User: The target is a DUF293 domain protein.

Target sequence: MELTDRQTDVLECIVSHYQSEESPISGDDIADAVGCHPGTVRSDLQGLSALDLVEGITGPKGGYKPTAEAYRALDDQSRDGTADLTLAHDYARTDVTVTEIDFTAVNHPEQCRARVAFADSIDEFGTGDPILVGPTPKTALVVGGEIEAIDHEANELELDVGRLEAPLTS

Starting nanobody, numbered sequentially along the chain: QVQLAESGGGLVQPGGSLRLSCSASGGSTFIYNMGWYRQAPGKQRELVASISAIKGGKTNYADSVKGRFTISRDNVEKRVYLEMNNLKPEDTAVYYCNARSVRRNYWGQGTQVTVSS

Folding the sequences together gives this model.
Amino acid sequence: MELTDRQTDVLECIVSHYQSEESPISGDDIADAVGCHPGTVRSDLQGLSALDLVEGITGPKGGYKPTAEAYRALDDQSRDGTADLTLAHDYARTDVTVTEIDFTAVNHPEQCRARVAFADSIDEFGTGDPILVGPTPKTALVVGGEIEAIDHEANELELDVGRLEAPLTS
Amino acid sequence: QVQLAESGGGLVQPGGSLRLSCSASGGSTFIYNMGWYRQAPGKQRELVASISAIKGGKTNYADSVKGRFTISRDNVEKRVYLEMNNLKPEDTAVYYCNARSVRRNYWGQGTQVTVSS
């Protein structure tokens, strides 16, 4: 599936809005955010809807939301050789590059621990903070937990993992 | 492969003003948030101000700059501006432009701001 550059921008706008607000975004708000004429965006939305990448929601609080296929389409567009992990910290996205996730204790009824290494500074993180790491590029793994320790010399976090999710595939 | 270019840094006296500019170029990806971080020698990098492309351009400011700094964004030109007024010596730092997409986080090279008499 090949998307134009403008279709990709519109789709990414819808996805990022939905990730932060969990609500549809209107065509006018999309046009303002991407810096395009509303008529052009309307045409793009018709194309994206026909590709089953977005869903129109009717009514005064309506707009457009992404489908599950939207995430796969964006992954296909971005897999040309570089992949970054997305982080969520304290209810806001904090986009730092994760270089390694290492599970250190997973086969215990009451313990699940992971060490997460970063390329960027982790100075903004603190012990006790909740964090989500992922989804990872290949398997869409999401690791969620509470920060137990910070190693500033290694630029690593140690998590008490409370959520570990990946989609089932056949 | 979004590239960020900062401009507008320099040397200014206390109480003075500067306007930082950052432009995003390259790649066709939607930037949902842009902003400025700063790092003084021996200190941690901190958020100064950020602005969303969505929902009317919601802004977020560090407490230390509220009322003195104003962030704005031009979605058509893919630029972000930071108007810095009533500058103080503690504002001296390297200021970094930041841009966020669903795929990755982008950083500029930094521009030096020095507030000194």

All structures and binding effects here are computed, not measured.

The first trial is p.Thr29Phe/p.Asn105Glu. What happens?

Expert: In CDR1, Thr29 hydrogen-bonds to target Glu12 and, through its backbone, Asp9. CDR3's Asn105 only grazes target Asp84 and Asp95. The variant ranks lower, so the starting design remains the current lead. No reliable pose emerges. Losing the threonine hydroxyl may matter, but the substitutions cannot be judged separately.

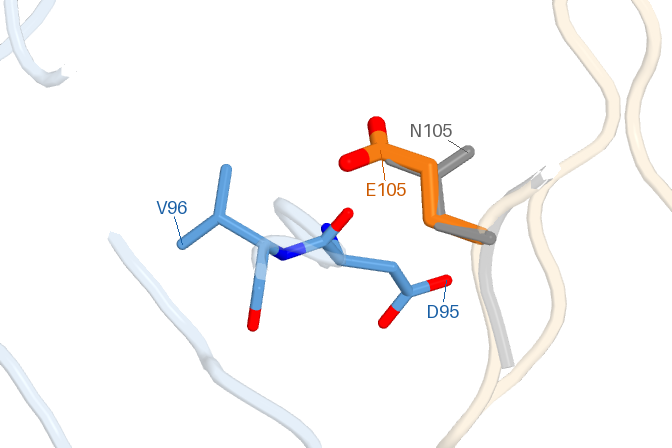
The p.Asn105Glu substitution is overlaid on the earlier pose, with the old side chain gray, the new one orange, and target Asp95 and Val96 blue. Throughout, dashed lines are the polar contacts of just the one model drawn; the text goes by what most predictions agree on, which may be fewer bonds.

User: What about p.Ser28Arg/p.Asn105Ile?

Expert: CDR1's Ser28 rests against target Asp5, while binder Asn105 makes only glancing contacts. Predicted affinity rises, and this becomes the current lead. Arg28 still meets target Asp5, and binder Ile105 has no consistent partner. In the shifted pose, binder Tyr32 gains packing and a hydrogen bond with target His17, and binder Ile54 reaches target Ile25. Some hydrogen bonds to target Glu12 and Ala33 disappear. Arginine may suit the acidic surroundings, though either substitution could be responsible.

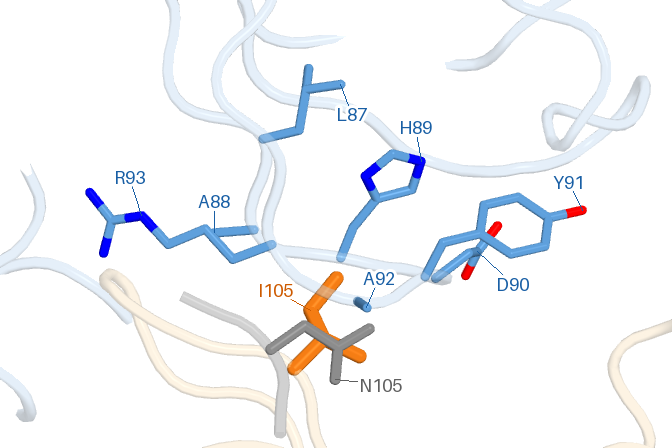
The p.Asn105Ile site is shown with target residues Leu87 through Arg93.

User: How does p.Tyr32His/p.Lys55His fare?

Expert: Tyr32 in CDR1 lies against target Ser16 and His17, hydrogen-bonding to the latter. Lys55 in CDR2 brushes target Asp32. This pair ranks far lower than the current lead and cannot be placed reliably. Histidine's smaller, more polar ring may replace tyrosine poorly, although position 55 could contribute.

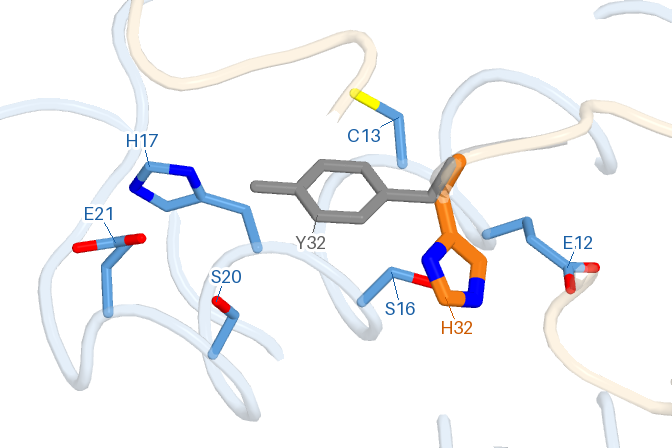
Here p.Tyr32His is laid onto the earlier pose near target Ser16 and His17.

User: And p.Ile105Ser?

Expert: Binder Ile105 has no lasting contact with the target. Predicted affinity is essentially unchanged, and the current lead keeps isoleucine. Serine finds no partner either, while the pose moves and binder Lys58 loses a salt bridge to target Glu21. A hydrophobic side chain at 105 seems unnecessary in this background.

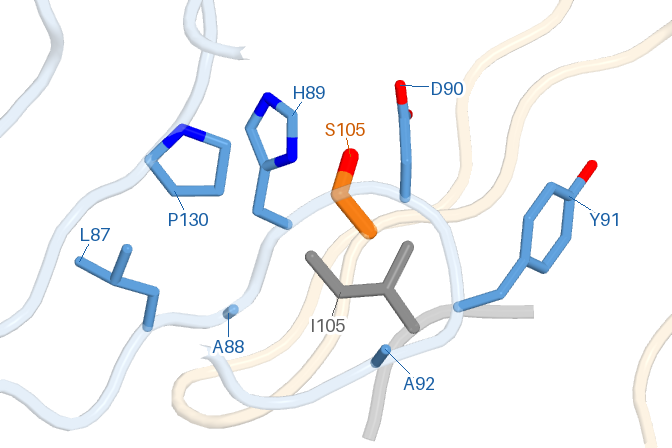
The p.Ile105Ser site appears with target Leu87 through Ala92 and Pro130.

User: What does p.Phe30His/p.Tyr32Ile do?

Expert: CDR1's Phe30 nestles among target Asp9, Glu12, Cys13, Ala33 and Val34, all in helices. Binder Tyr32 contacts target Ser16 and His17. Predicted affinity falls steeply, leaving no dependable pose. Histidine may be too polar for the phenylalanine's niche, and isoleucine lacks tyrosine's flat ring, so either could be costly.

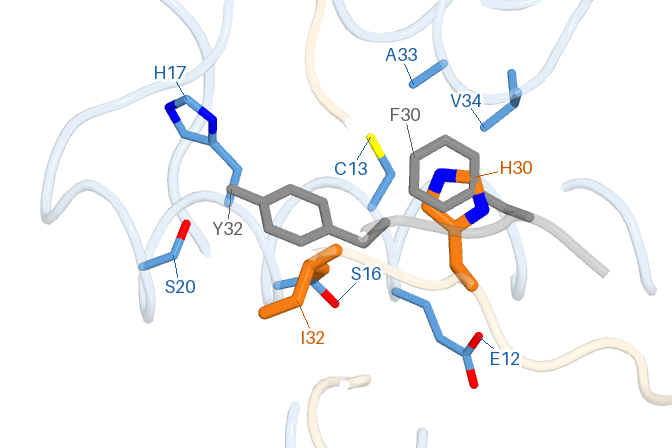
This view shows p.Phe30His/p.Tyr32Ile with target Glu12, Cys13, Ser16, His17, Ala33 and Val34.

User: What about p.Tyr32Val alone?

Expert: It replaces the ring that covers target Ser16 and His17, in a residue that also hydrogen-bonds to that histidine. The design ranks far lower, and its placement is uncertain. This single substitution shows that position 32 matters to the prediction, probably because short, branched valine cannot match tyrosine's reach and packing surface.

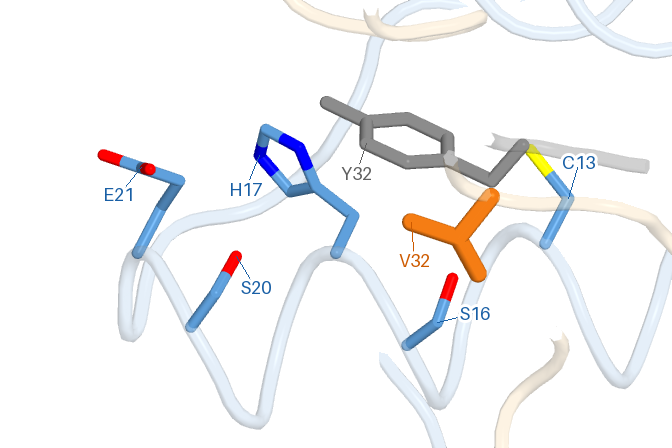
Target Cys13, Ser16, His17, Ser20 and Glu21 are drawn with p.Tyr32Val.

User: How about p.Tyr32Arg/p.Ile105Trp?

Expert: Binder Tyr32 engages target Ser16 and His17, whereas binder Ile105 has no regular partner. There is a large fall in predicted affinity, with no trustworthy pose. Arginine is long, but its flexible, charged chain may be a poor stand-in for an aromatic ring. Tryptophan's share is unknown.

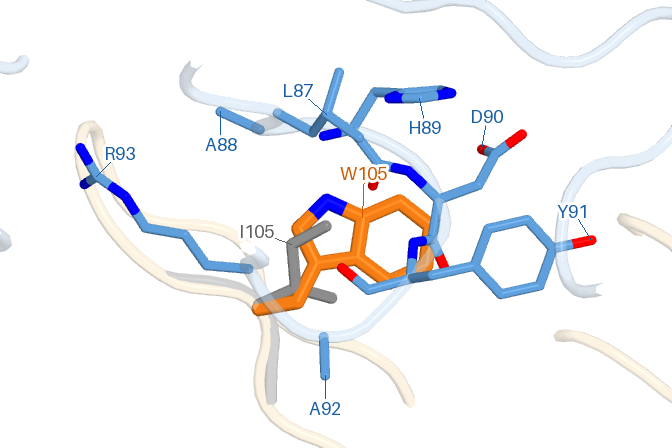
An overlay on the earlier pose shows p.Ile105Trp with target Leu87 through Arg93.

User: What happens with p.Arg28Ser/p.Ile105Ser?

Expert: Binder Arg28 leans on target Asp5, and binder Ile105 makes no persistent contact. The variant ranks far lower, with no clear binding arrangement. Since p.Ile105Ser alone is about neutral, losing arginine appears costly alongside Ser105. Yet the starting design docks with Ser28, so the effect probably depends on the rest of the sequence.

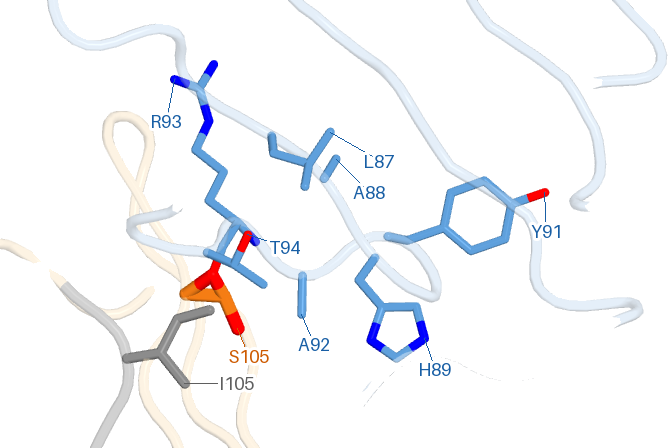
The close-up shows p.Ile105Ser with target residues including Leu87, Tyr91 and Thr94.

User: And p.Tyr32Leu/p.Ile105Arg?

Expert: These replace the tyrosine lying on target Ser16 and His17 and the isoleucine without a steady partner. Predicted affinity falls sharply, and the binder cannot be positioned with confidence. As with valine, hydrophobicity alone seems insufficient at 32, although Arg105 may add to the loss.

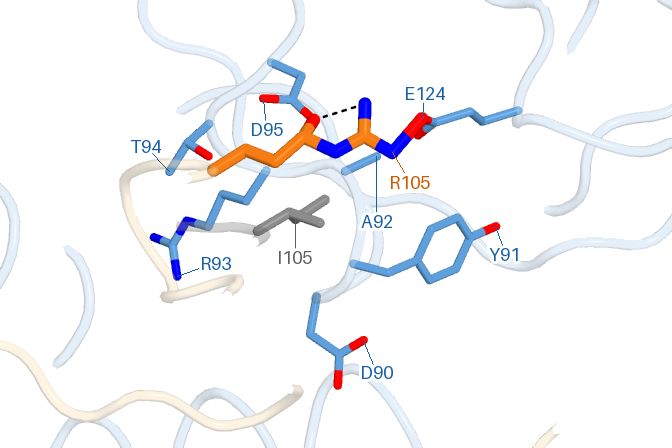
The p.Ile105Arg site is drawn with target Asp90 through Asp95 and Glu124.

User: What does p.Ile54Tyr do?

Expert: Ile54 in CDR2 touches Ile25, in a target loop. The variant ranks higher and becomes the current lead. Tyr54 packs against target Cys13, Ser16, His17, Ile25 and Ala33, and hydrogen-bonds to the backbone of Cys13 and His17. It likely fills this space better while offering a hydroxyl for polar contacts.

As the pose adjusts, binder Thr29 and Phe30 regain hydrogen bonds to target Glu12, and binder Val76 meets target Gly35. Binder Tyr32 lets go of target His17, and binder Lys58 of target Glu21, so those contacts appear dispensable here.

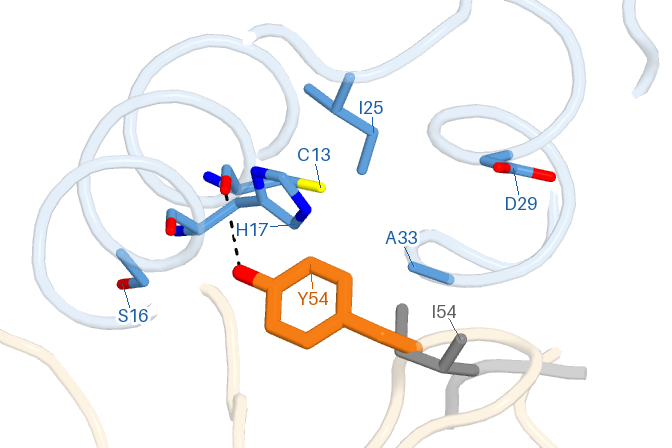
Target Cys13, Ser16, His17, Ile25, Asp29 and Ala33 are shown with p.Ile54Tyr.

User: How does p.Ala53Phe fare?

Expert: CDR2's Ala53 just skims target Ala33. With phenylalanine, the design ranks far lower than the current lead. No reliable pose is available to explain why, but a bulky ring may not fit where a methyl group already reaches the target.

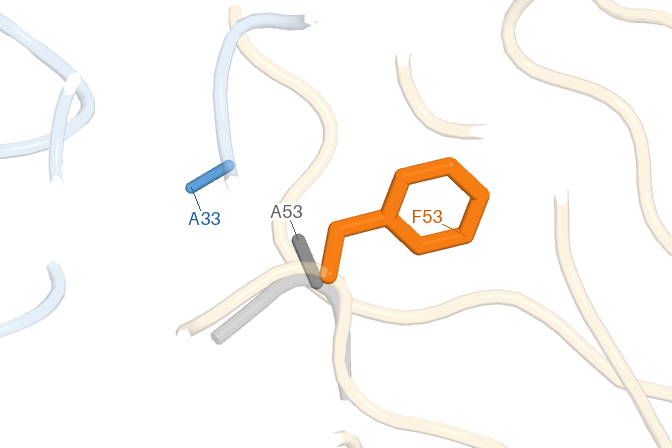
The p.Ala53Phe substitution is superimposed on the earlier pose beside target Ala33.

User: What about p.Lys55Arg?

Expert: Binder Lys55 lightly touches target Asp29 and Asp32. The ranking hardly moves, so the current lead retains lysine. In a shifted pose, Arg55 forms salt bridges with both aspartates and rests against target Asp32. The cost of shedding water and restraining a flexible side chain may offset those interactions.

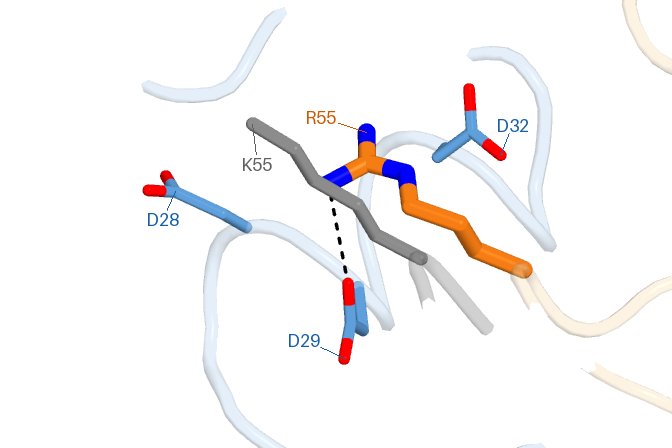
This view shows p.Lys55Arg with target Asp28, Asp29 and Asp32.

User: And p.Phe30Tyr/p.Tyr32Ile?

Expert: Binder Phe30 sits among target Asp9, Glu12, Cys13, Ala33 and Val34, its backbone hydrogen-bonding to Glu12. Binder Tyr32 now rests only on target Ser16. Predicted affinity falls a long way, and the pose is unresolved. An added hydroxyl could crowd position 30, but every variant lacking Tyr32 has fared badly, so that loss might suffice.

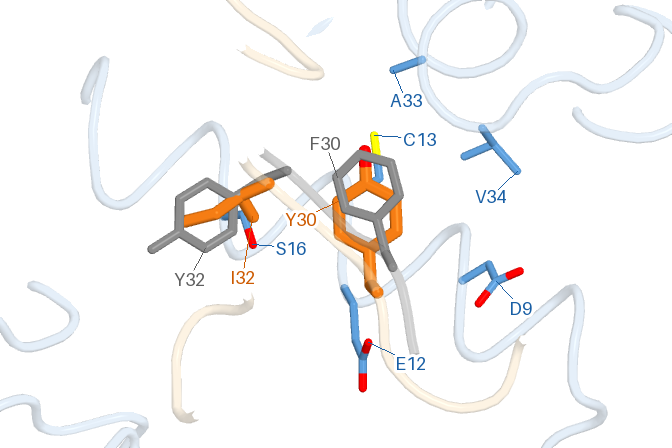
Laid onto the earlier pose, p.Phe30Tyr/p.Tyr32Ile appears with target Asp9, Glu12, Cys13, Ser16, Ala33 and Val34.

User: What happens with p.Phe30Asp/p.Val102Ile?

Expert: Binder Phe30 occupies that same niche, and CDR3's Val102 contacts target Glu12 and Ser16. This pair ranks far lower, without a convincing pose. Aspartate removes the ring and would put negative charge near target Asp9 and Glu12. That is a plausible cause, though isoleucine's effect is not isolated.

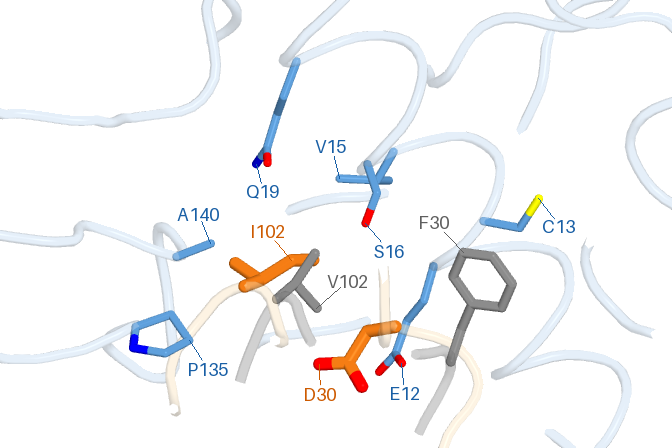
The p.Phe30Asp/p.Val102Ile pair is overlaid on the earlier pose with target Glu12, Cys13, Val15 and Ser16.

User: How about p.Arg28Ser/p.Ile31Phe?

Expert: Binder Arg28 packs against target Asp5 and now forms a salt bridge with it. CDR1's Ile31 has no stable target contact. Predicted affinity rises greatly, making this the current lead.

Ser28 touches target Thr8 and hydrogen-bonds to target Asp9. The pose shifts, and binder Tyr54 gains a hydrogen bond to target Ser16. Binder Val102 reaches target Val15 and makes a backbone hydrogen bond to target Glu12, while binder Thr29 and Phe30 lose their bonds to that glutamate. Phe31 itself has no steady partner, so contacts do not explain its role. It may reshape CDR1, but neither substitution can take sole credit.

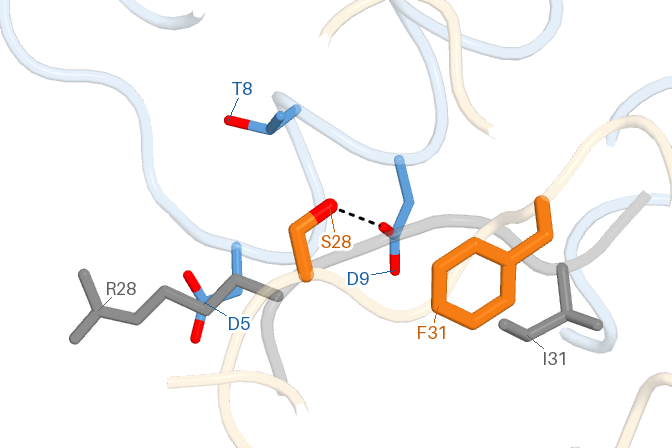
Target Asp5, Thr8 and Asp9 are drawn with p.Arg28Ser/p.Ile31Phe.

User: Which design ranks highest overall?

Expert: The one carrying p.Ile31Phe/p.Ile54Tyr/p.Asn105Ile, with position 28 back to serine. It ranks far higher than the start, and its interface is predicted with confidence.

Final sequence: QVQLAESGGGLVQPGGSLRLSCSASGGSTFFYNMGWYRQAPGKQRELVASISAYKGGKTNYADSVKGRFTISRDNVEKRVYLEMNNLKPEDTAVYYCNARSVRRIYWGQGTQVTVSS

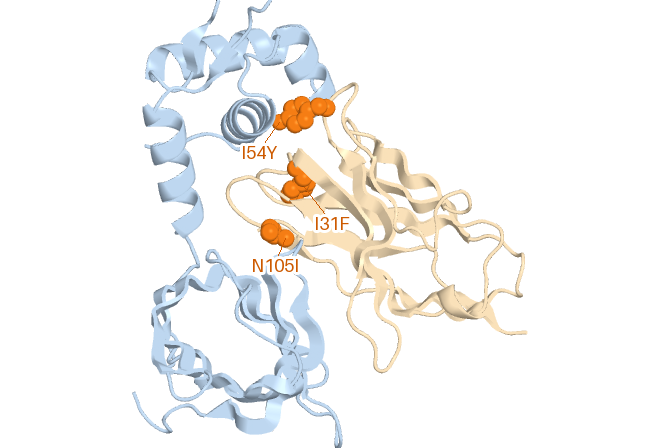
The whole final complex shows the target in pale blue and the binder in pale orange, with side chains that differ from the start as orange spheres.

User: What does this target want from a binder?

Expert: The predictions favor aromatic side chains against its helices. Binder Phe30 fits between target Cys13, Ala33 and Val34, binder Tyr32 covers target Ser16, and binder Tyr54 combines packing with hydrogen bonds to the target backbone. Single substitutions support both tyrosines, while Phe30 is only changed in pairs.

Around them, the favored design keeps a compact hydrophobic Val102 and a positive Arg103, which pairs with target Glu12. Framework Asn75 and Lys78 hydrogen-bond to the target backbone from Asp32 to Val34. In the binder, small, polar Ser28 is favored together with Phe31, and position 105 shows no clear preference.

The predictions argue against replacing binder Tyr32 or putting a bulky ring at 53 and, less directly, against polar or acidic residues at 30. Extra salt bridges from position 55 bring no clear predicted gain.